# Fitting a Minibinder to a Poxvirus Membrane Glycoprotein

How does a small protein grip a surface that is both oily and charged? This site on the poxvirus IEV and EEV membrane glycoprotein mixes hydrophobic helix faces with lysines, arginines and polar loops, all to be matched by an 84-residue helical binder.

Target: MKSLNRQTINKIKRASAPTAIFMLVSTIVSGIGTAIRYKDELFPSACNKGWVPYDDSCYLDSRLQLSLYGGVMLCNKYNAKIPNVSIRHLKVISLTYGRQFWYGLVKKKNNIWVDVNSNSTVDMNKNTELSNIKKSSKGDINACYVYNFGQFKNVSCNYVSYIICVKRLYN

Starting binder: MTFLELAKNMFEALQDMFEWQKRELARLKKIAKARAKAGNSPENKKYTKRAKKFLKEQDEFLENFQEGLEEFQELIEEEEEKAQ

Folding the sequences together gives this model.
């Protein structure tokens, strides 16, 4: 087991900067996963079996690739949602699972945004946390989005991508 | 996306995970303390010993995590200088 300790950090310091960054990220993420596993042996679980806690939510990597609305149906089975969380949370999810995944907001005609989970319109003018998707989506019409490592990509809603589900901690 | 942009995104996500882990550890310490006060049964004493060991190991992990973040930031700064 490659654990995060002083000896491992010193070995990382001797590598080139790109290699050192990959080694450091991998070591830290592995350590977090180990900590979560041991925590569940000693403390009540905040999430159902197979779900990973972060902040105020539980996340499931379904490991399935589906269309957007196929993913909505899958997450609904678990009383969960396709993530439409903040950019900061999306970056954590990306780092945790290391894959592209469906985003829970879609853009309709006339710059109308809809939460795919509820089919309710979203007031994007009052949500400053989503400014990056507003910029990256200029000119898009009837657009669905996948997210990967800080970038949104406009794709067909029938495109096949990974499904991450989110629900609140015991709420 | 450039390598530098990717690295900065990963750094920001790790900082957020670090802050969350600190809050989680503080919460777990409160739970362990409350359970230790609840009784002196053999089962409770065994639990308390195991929980104390785990919490100490998490304190050490967080110290190393913080040191790792400091090194990551230095690596990012080095890459920024190369890009100039």
């Amino acid at each position: 087991m490659k654990s995060l300790n002083r000896q491992t950090i010193n070995k990382i310091k001797r590598a080139s900067a790109p290699t050192a960054i990959f080694m450091l990220v991998s070591t830290i993420v592995s350590g977090i996963g180990t900590a979560i596993r041991y925590k569940d042996e000693l403390f009540p679980s905040a999430c159902n079996k197979g779900w990973v806690p972060y902040d105020d939510s539980c996340y499931l990597d379904s490991r399935l690739q589906l269309s957007l609305y196929g993913g909505v149906m899958l997450c609904n089975k678990y009383n969960a949602k396709i993530p439409n969380v903040s950019i900061r949370h999306l970056k954590v999810i990306s780092l945790t699972y290391g894959r592209q995944f469906w985003y829970g907001l879609v853009k309709k005609k006339n710059n109308i945004w809809v939460d795919v989970n509820s089919n309710s319109t979203v007031d994007m003018n009052k949500n400053t946390e989503l400014s990056n998707i507003k910029k990256s989506s200029k000119g898009d019409i009837n657009a669905c989005y996948v997210y990967n490592f800080g970038q949104f990509k406009n794709v067909s809603c029938n495109y096949v991508s990974y499904i991450i589900c989110v629900k609140r901690l015991y709420n | 996306m450039t390598f530098l942009e990717l690295a900065k995104n990963m750094f920001e996500a790790l900082q957020d995970m670090f802050e969350w882990q600190k809050r989680e550890l503080a919460r777990l310490k409160k739970i362990a303390k409350a359970r230790a006060k609840a009784g002196n049964s053999p089962e409770n004493k065994k639990y308390t010993k195991r929980a104390k060991k785990f919490l100490k190991e998490q304190d050490e992990f967080l110290e190393n995590f913080q040191e790792g973040l400091e090194e990551f930031q230095e690596l990012i700064e080095e890459e920024e200088e190369k890009a100039q």

Every structure and outcome here is computed, with no binding measured. Each round edits the binder and compares the result with the template, the best design so far.

## Round 1

Tighter or looser binding after Q21N? Neither, the prediction says. Q21, in the binder's first helix, only grazes target I32 and A35. The shorter asparagine still brushes I32, so little seems at stake. The template stands.

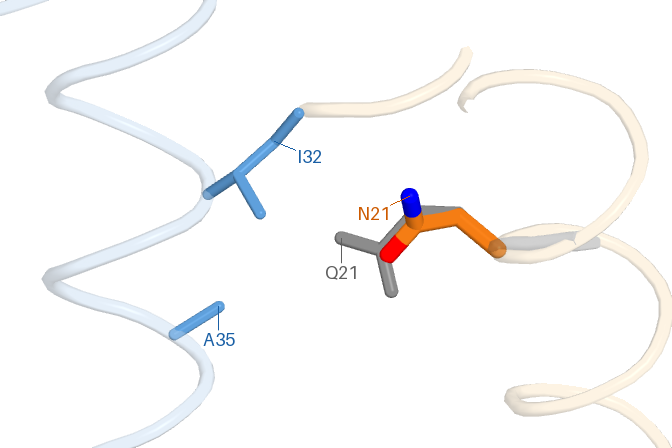
Q21N beside target I32 and A35, with the old side chain gray, the new one orange and target residues blue. Each close-up shows one of several predicted models, with close polar atoms joined by dashes; a bond that most other predictions lack is treated as absent in the text.

## Round 2

Might W20Y wreck binding? No, it is predicted to leave binding alone. In the first helix, W20 lies against target P53, Y54 and D55. Tyrosine loses P53 but keeps the others, suggesting that a smaller aromatic suffices. W20 stays.

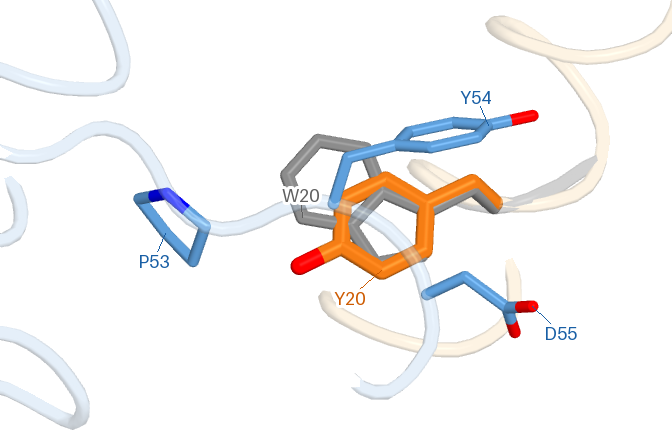
W20Y with target P53, Y54 and D55.

## Round 3

What does E67Q do to target engagement? Probably nothing, by the prediction. This second-helix position trades a salt bridge with target R6 for packing against target I9, and the two may offset. E67 stays.

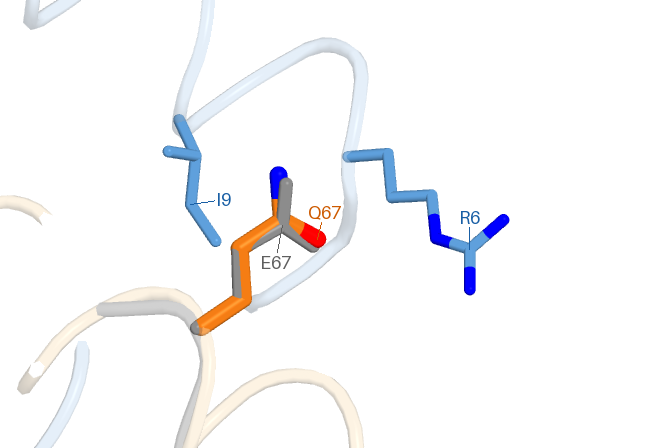
E67Q with target R6 and I9.

## Round 4

How does F65H + E71D alter the interaction? The modelled strength is unaltered. In the second helix, histidine keeps target I28 and exchanges I32 for T27, while the short aspartate lets go of target K13 and L24. Gains elsewhere, including a salt bridge from binder R50 to target E41, may compensate. Neither edit is kept.

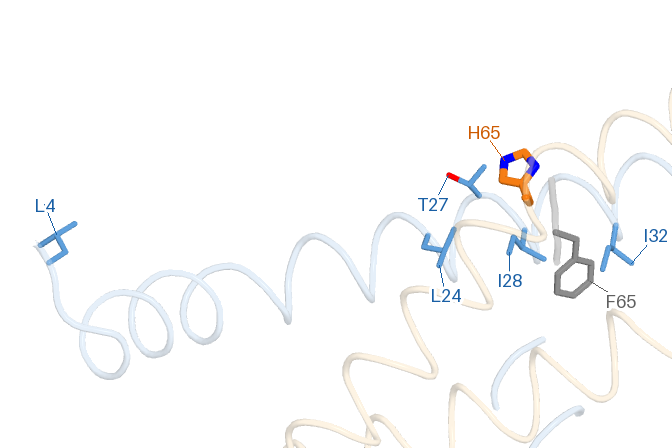
F65H with target L4, L24, T27, I28 and I32.

## Round 5

Which way does D16L shift affinity? Neither way, in the prediction. Leucine replaces the first helix's salt bridge to target R88 with packing on R88 and V92, and binder N9 loses its hydrogen bond to target K91. Nonpolar contact may repay the polar losses. The template stands.

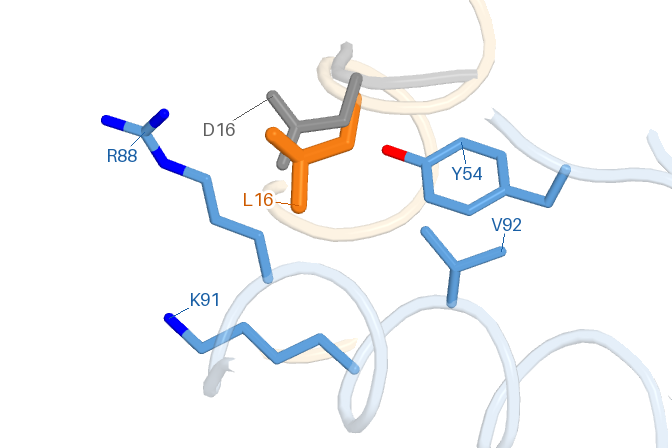
D16L with target Y54, R88, K91 and V92.

## Round 6

Is the N64L variant a weaker or stronger partner? Neither, as modelled. Leucine preserves the second helix's packing on target L4 and N5 but cannot hydrogen-bond to the L4 backbone as asparagine does. That bond appears dispensable. N64 stays.

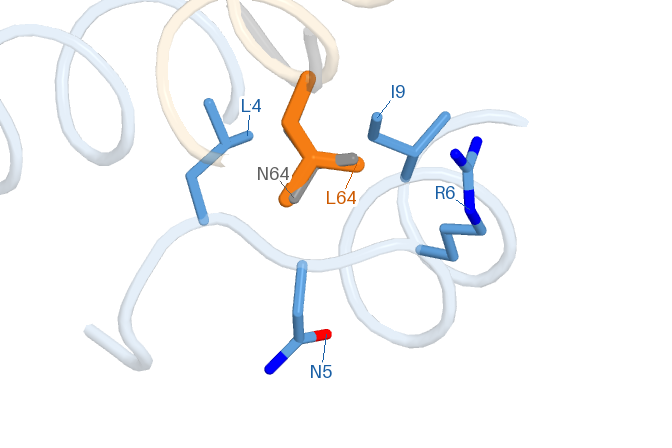
N64L with target L4, N5, R6 and I9.

## Round 7

Tighter or looser binding after Y47W? Tighter, the prediction says. Like tyrosine, this second-helix tryptophan packs on target L42 and hydrogen-bonds to its backbone, but the larger ring also reaches target F43. An unfavorable approach between positively charged binder R27 and target K39 disappears too. Both changes plausibly help, and Y47W enters the template.

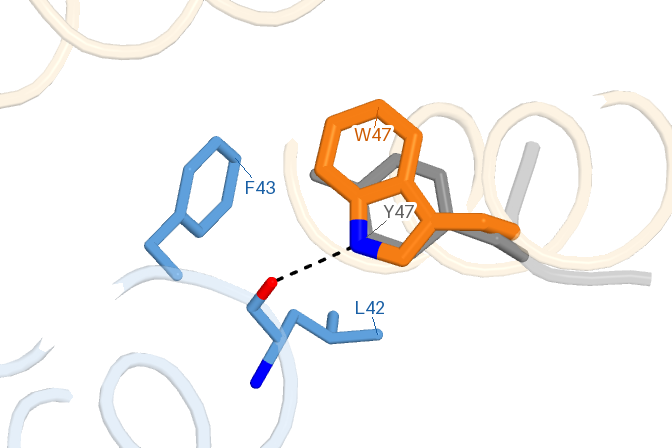
Y47W with target L42 and F43.

## Round 8

Could W20Y harm binding in this new template? No effect is predicted. W20 here touches target I36, P53, Y54 and D55, while tyrosine holds only Y54 and D55. The extra reach seems to add little. W20 stays.

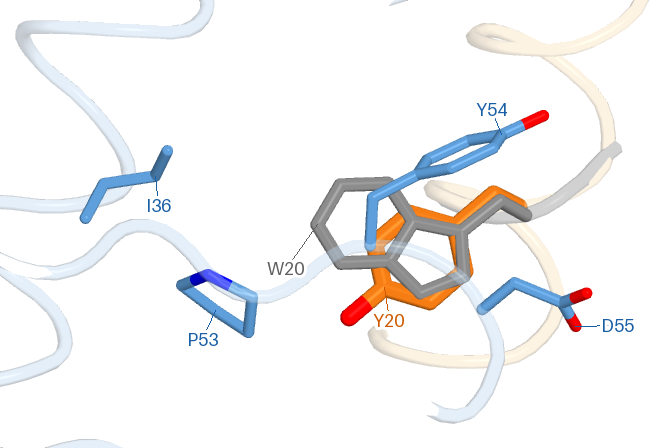
W20Y with target I36, P53, Y54 and D55.

## Round 9

What does L14S + W47F do to engagement? It is predicted to become much weaker. L14, in the first helix, nestles against target V25, I28 and L95, whereas small, polar serine only skims I28 and L95. Phenylalanine at 47 keeps target F43 but loses both the packing and the hydrogen bond with L42. Salt bridges from binder E12 and D16 to target R88, and binder R23 to target D55, also vanish. Either edit or both could be responsible, and neither is kept.

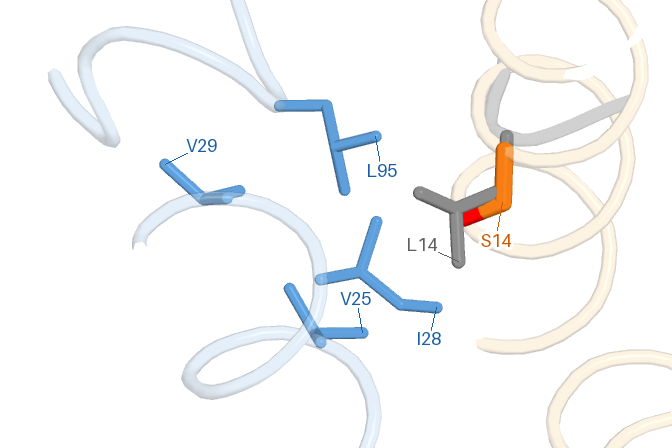
L14S with target V25, I28, V29 and L95.

## Round 10

How does M1I + R35P alter the interaction? Its computed strength holds steady. At the binder's tip, isoleucine keeps target Q151 and loses G150. Position 35 makes no lasting target contact before or after, which may explain why proline, usually disruptive in helices, is tolerated. The template stands.

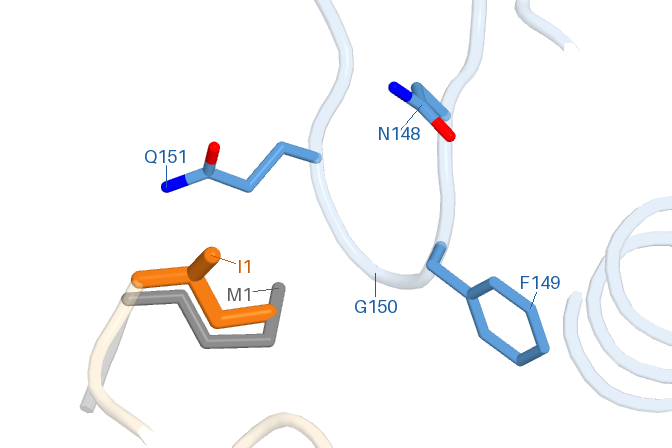
M1I with target N148, F149, G150 and Q151.

## Round 11

Which way does N9S shift affinity? Predicted affinity stays level. In the first helix, N9 packs on and hydrogen-bonds to target K91, while serine merely brushes K91, F149 and G150. Binder E12 also loses its salt bridge to target R88. These polar links appear inessential. N9 stays.

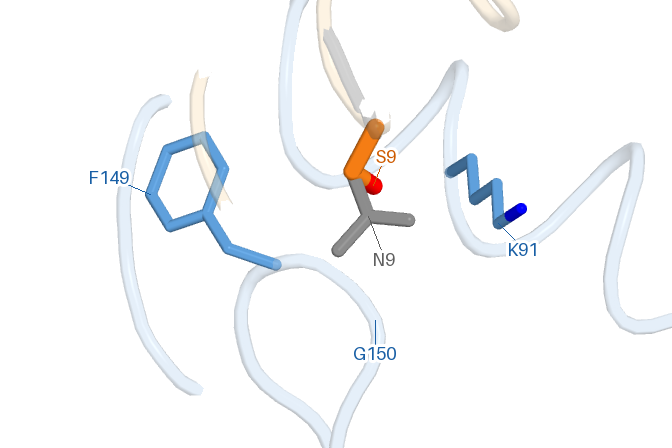
N9S with target K91, F149 and G150.

## Round 12

Is the D16A + E71Y variant a weaker or stronger partner? Stronger, as modelled. Alanine packs on target R88 where aspartate formed a salt bridge. Tyrosine keeps target K13, exchanges L24 for I12, and adds a hydrogen bond to the K13 backbone. Nearby, binder E67 gains a salt bridge to K13, although binder E12 loses one to R88.

A ring that both packs and donates a hydrogen bond is an appealing explanation, but neither edit is tested alone. Both enter the template.

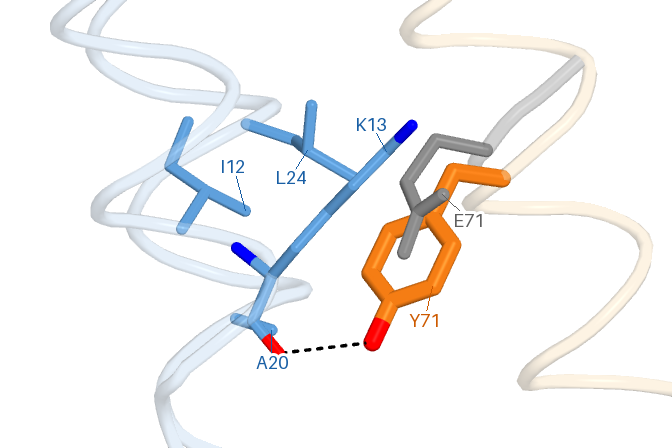
E71Y with target I12, K13, A20 and L24.

## Round 13

Tighter or looser binding after A7R + N9F? Neither is predicted. In the first helix, arginine packs on target I21, which alanine only grazes. Phenylalanine gives up the hydrogen bond to target K91 and spreads across K91, S94, Y147, F149 and G150. Binder M1 and F3 lose contacts, possibly cancelling the gains. The template stands.

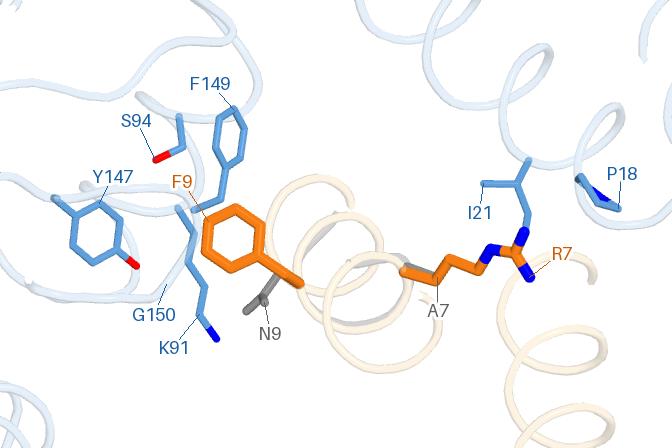
A7R + N9F with target P18, I21, K91, S94, Y147, F149 and G150.

## Round 14

Is W20Y a danger to binding now? No, it is expected to make no difference. Tyrosine this time matches tryptophan's contacts with target P53, Y54 and D55, so either ring seems adequate. W20 stays.

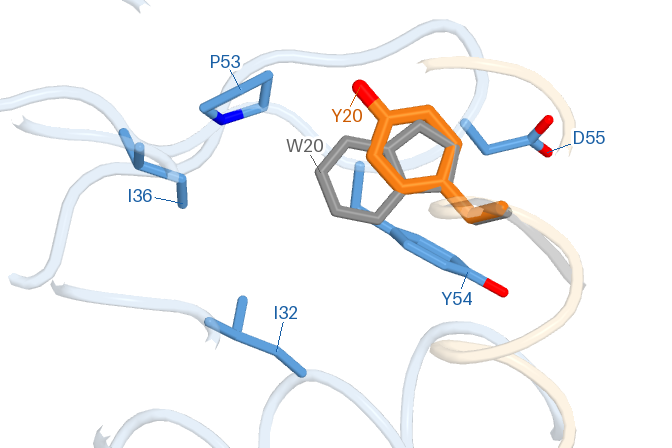
W20Y with target I32, I36, P53, Y54 and D55.

## Round 15

What does N9F alone do to engagement? The prediction shows essentially no change. The ring again replaces the hydrogen bond to target K91 with broad packing around Y147 and F149, while binder M1, L6 and A13 shed contacts. Packing seems redistributed for no net gain. N9 stays.

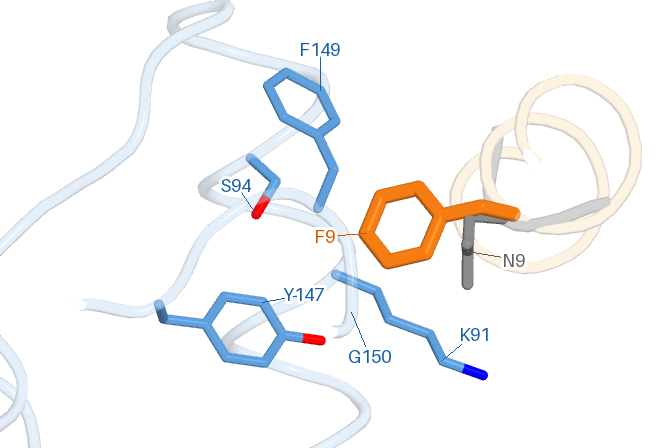
N9F with target K91, S94, Y147, F149 and G150.

## Round 16

How does F61Q + E79L alter the interaction? Its modelled strength is about the same. In the second helix, F61 packs on target S3, L4, G31 and I32, whereas glutamine makes only glancing contacts. Position 79 stays marginal, near target A17. A new salt bridge from binder E60 to target K2 may help offset the lost ring. Neither edit is kept.

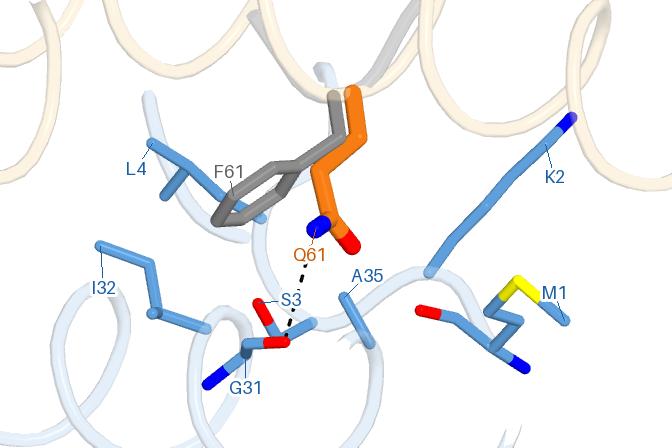
F61Q with target M1, K2, S3, L4, G31, I32 and A35.

## Round 17

Which way does A16L + F72Y shift affinity? Neither way, as computed. Leucine extends from target R88 to K91 and V92, while the second-helix tyrosine keeps target I21 and L24 but loses V25. Binder N9 loses its hydrogen bond to K91, and binder E67 its salt bridge to target K13. Gains and losses may balance. The template stands.

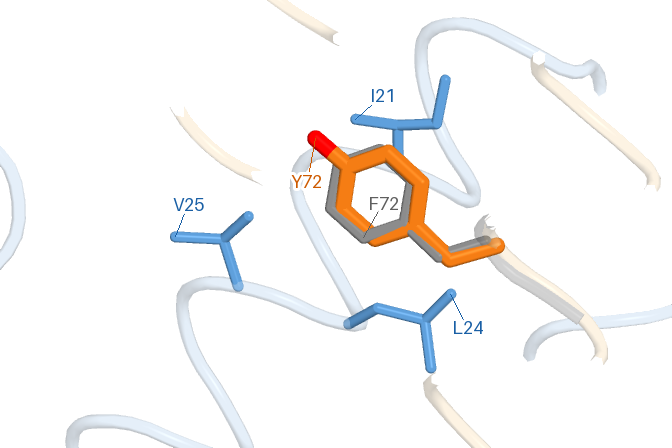
F72Y with target I21, L24 and V25.

## What this target wants

The best design carries D16A + Y47W + E71Y. It is predicted to bind better than the start, with a confidently modelled interface.

Final binder: MTFLELAKNMFEALQAMFEWQKRELARLKKIAKARAKAGNSPENKKWTKRAKKFLKEQDEFLENFQEGLEYFQELIEEEEEKAQ

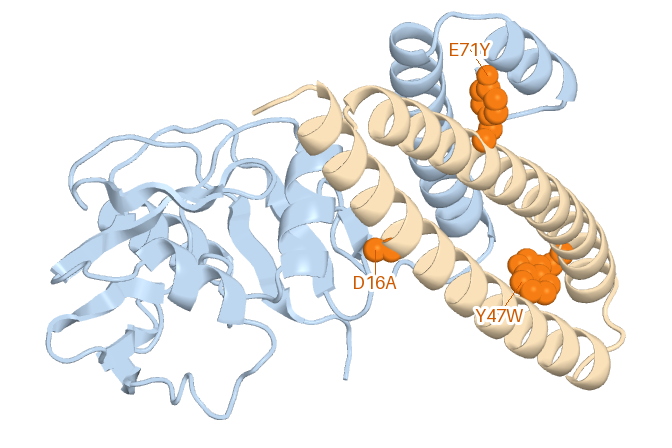
The final complex, with the target pale blue, the binder pale orange and side chains that differ from the start as orange spheres.

The predictions favor large aromatics that also donate hydrogen bonds to the target's backbone: binder W47 at target L42 and F43, and binder Y71 at target I12 and K13. The case for Y71 is less direct, since it arrives with A16.

Between them, the modelled interface is largely hydrophobic. Binder M10, A13, L14, M17, F65, F72 and L75 cover target I21, L24, V25, I28, I32, V92 and L95, while binder L28, I31 and F54 gather around target F43. Many of these binder positions are never edited, so their need for nonpolar side chains is inferred from contacts.

The predictions allow latitude elsewhere in the binder: tryptophan or tyrosine at 20, polar or nonpolar residues at 9, 16 and 64, and glutamate or glutamine at 67. Extra bulk at 9 or 16 brings no predicted benefit by itself. They argue most strongly against making position 14 small and polar while removing the hydrogen-bond donor at 47.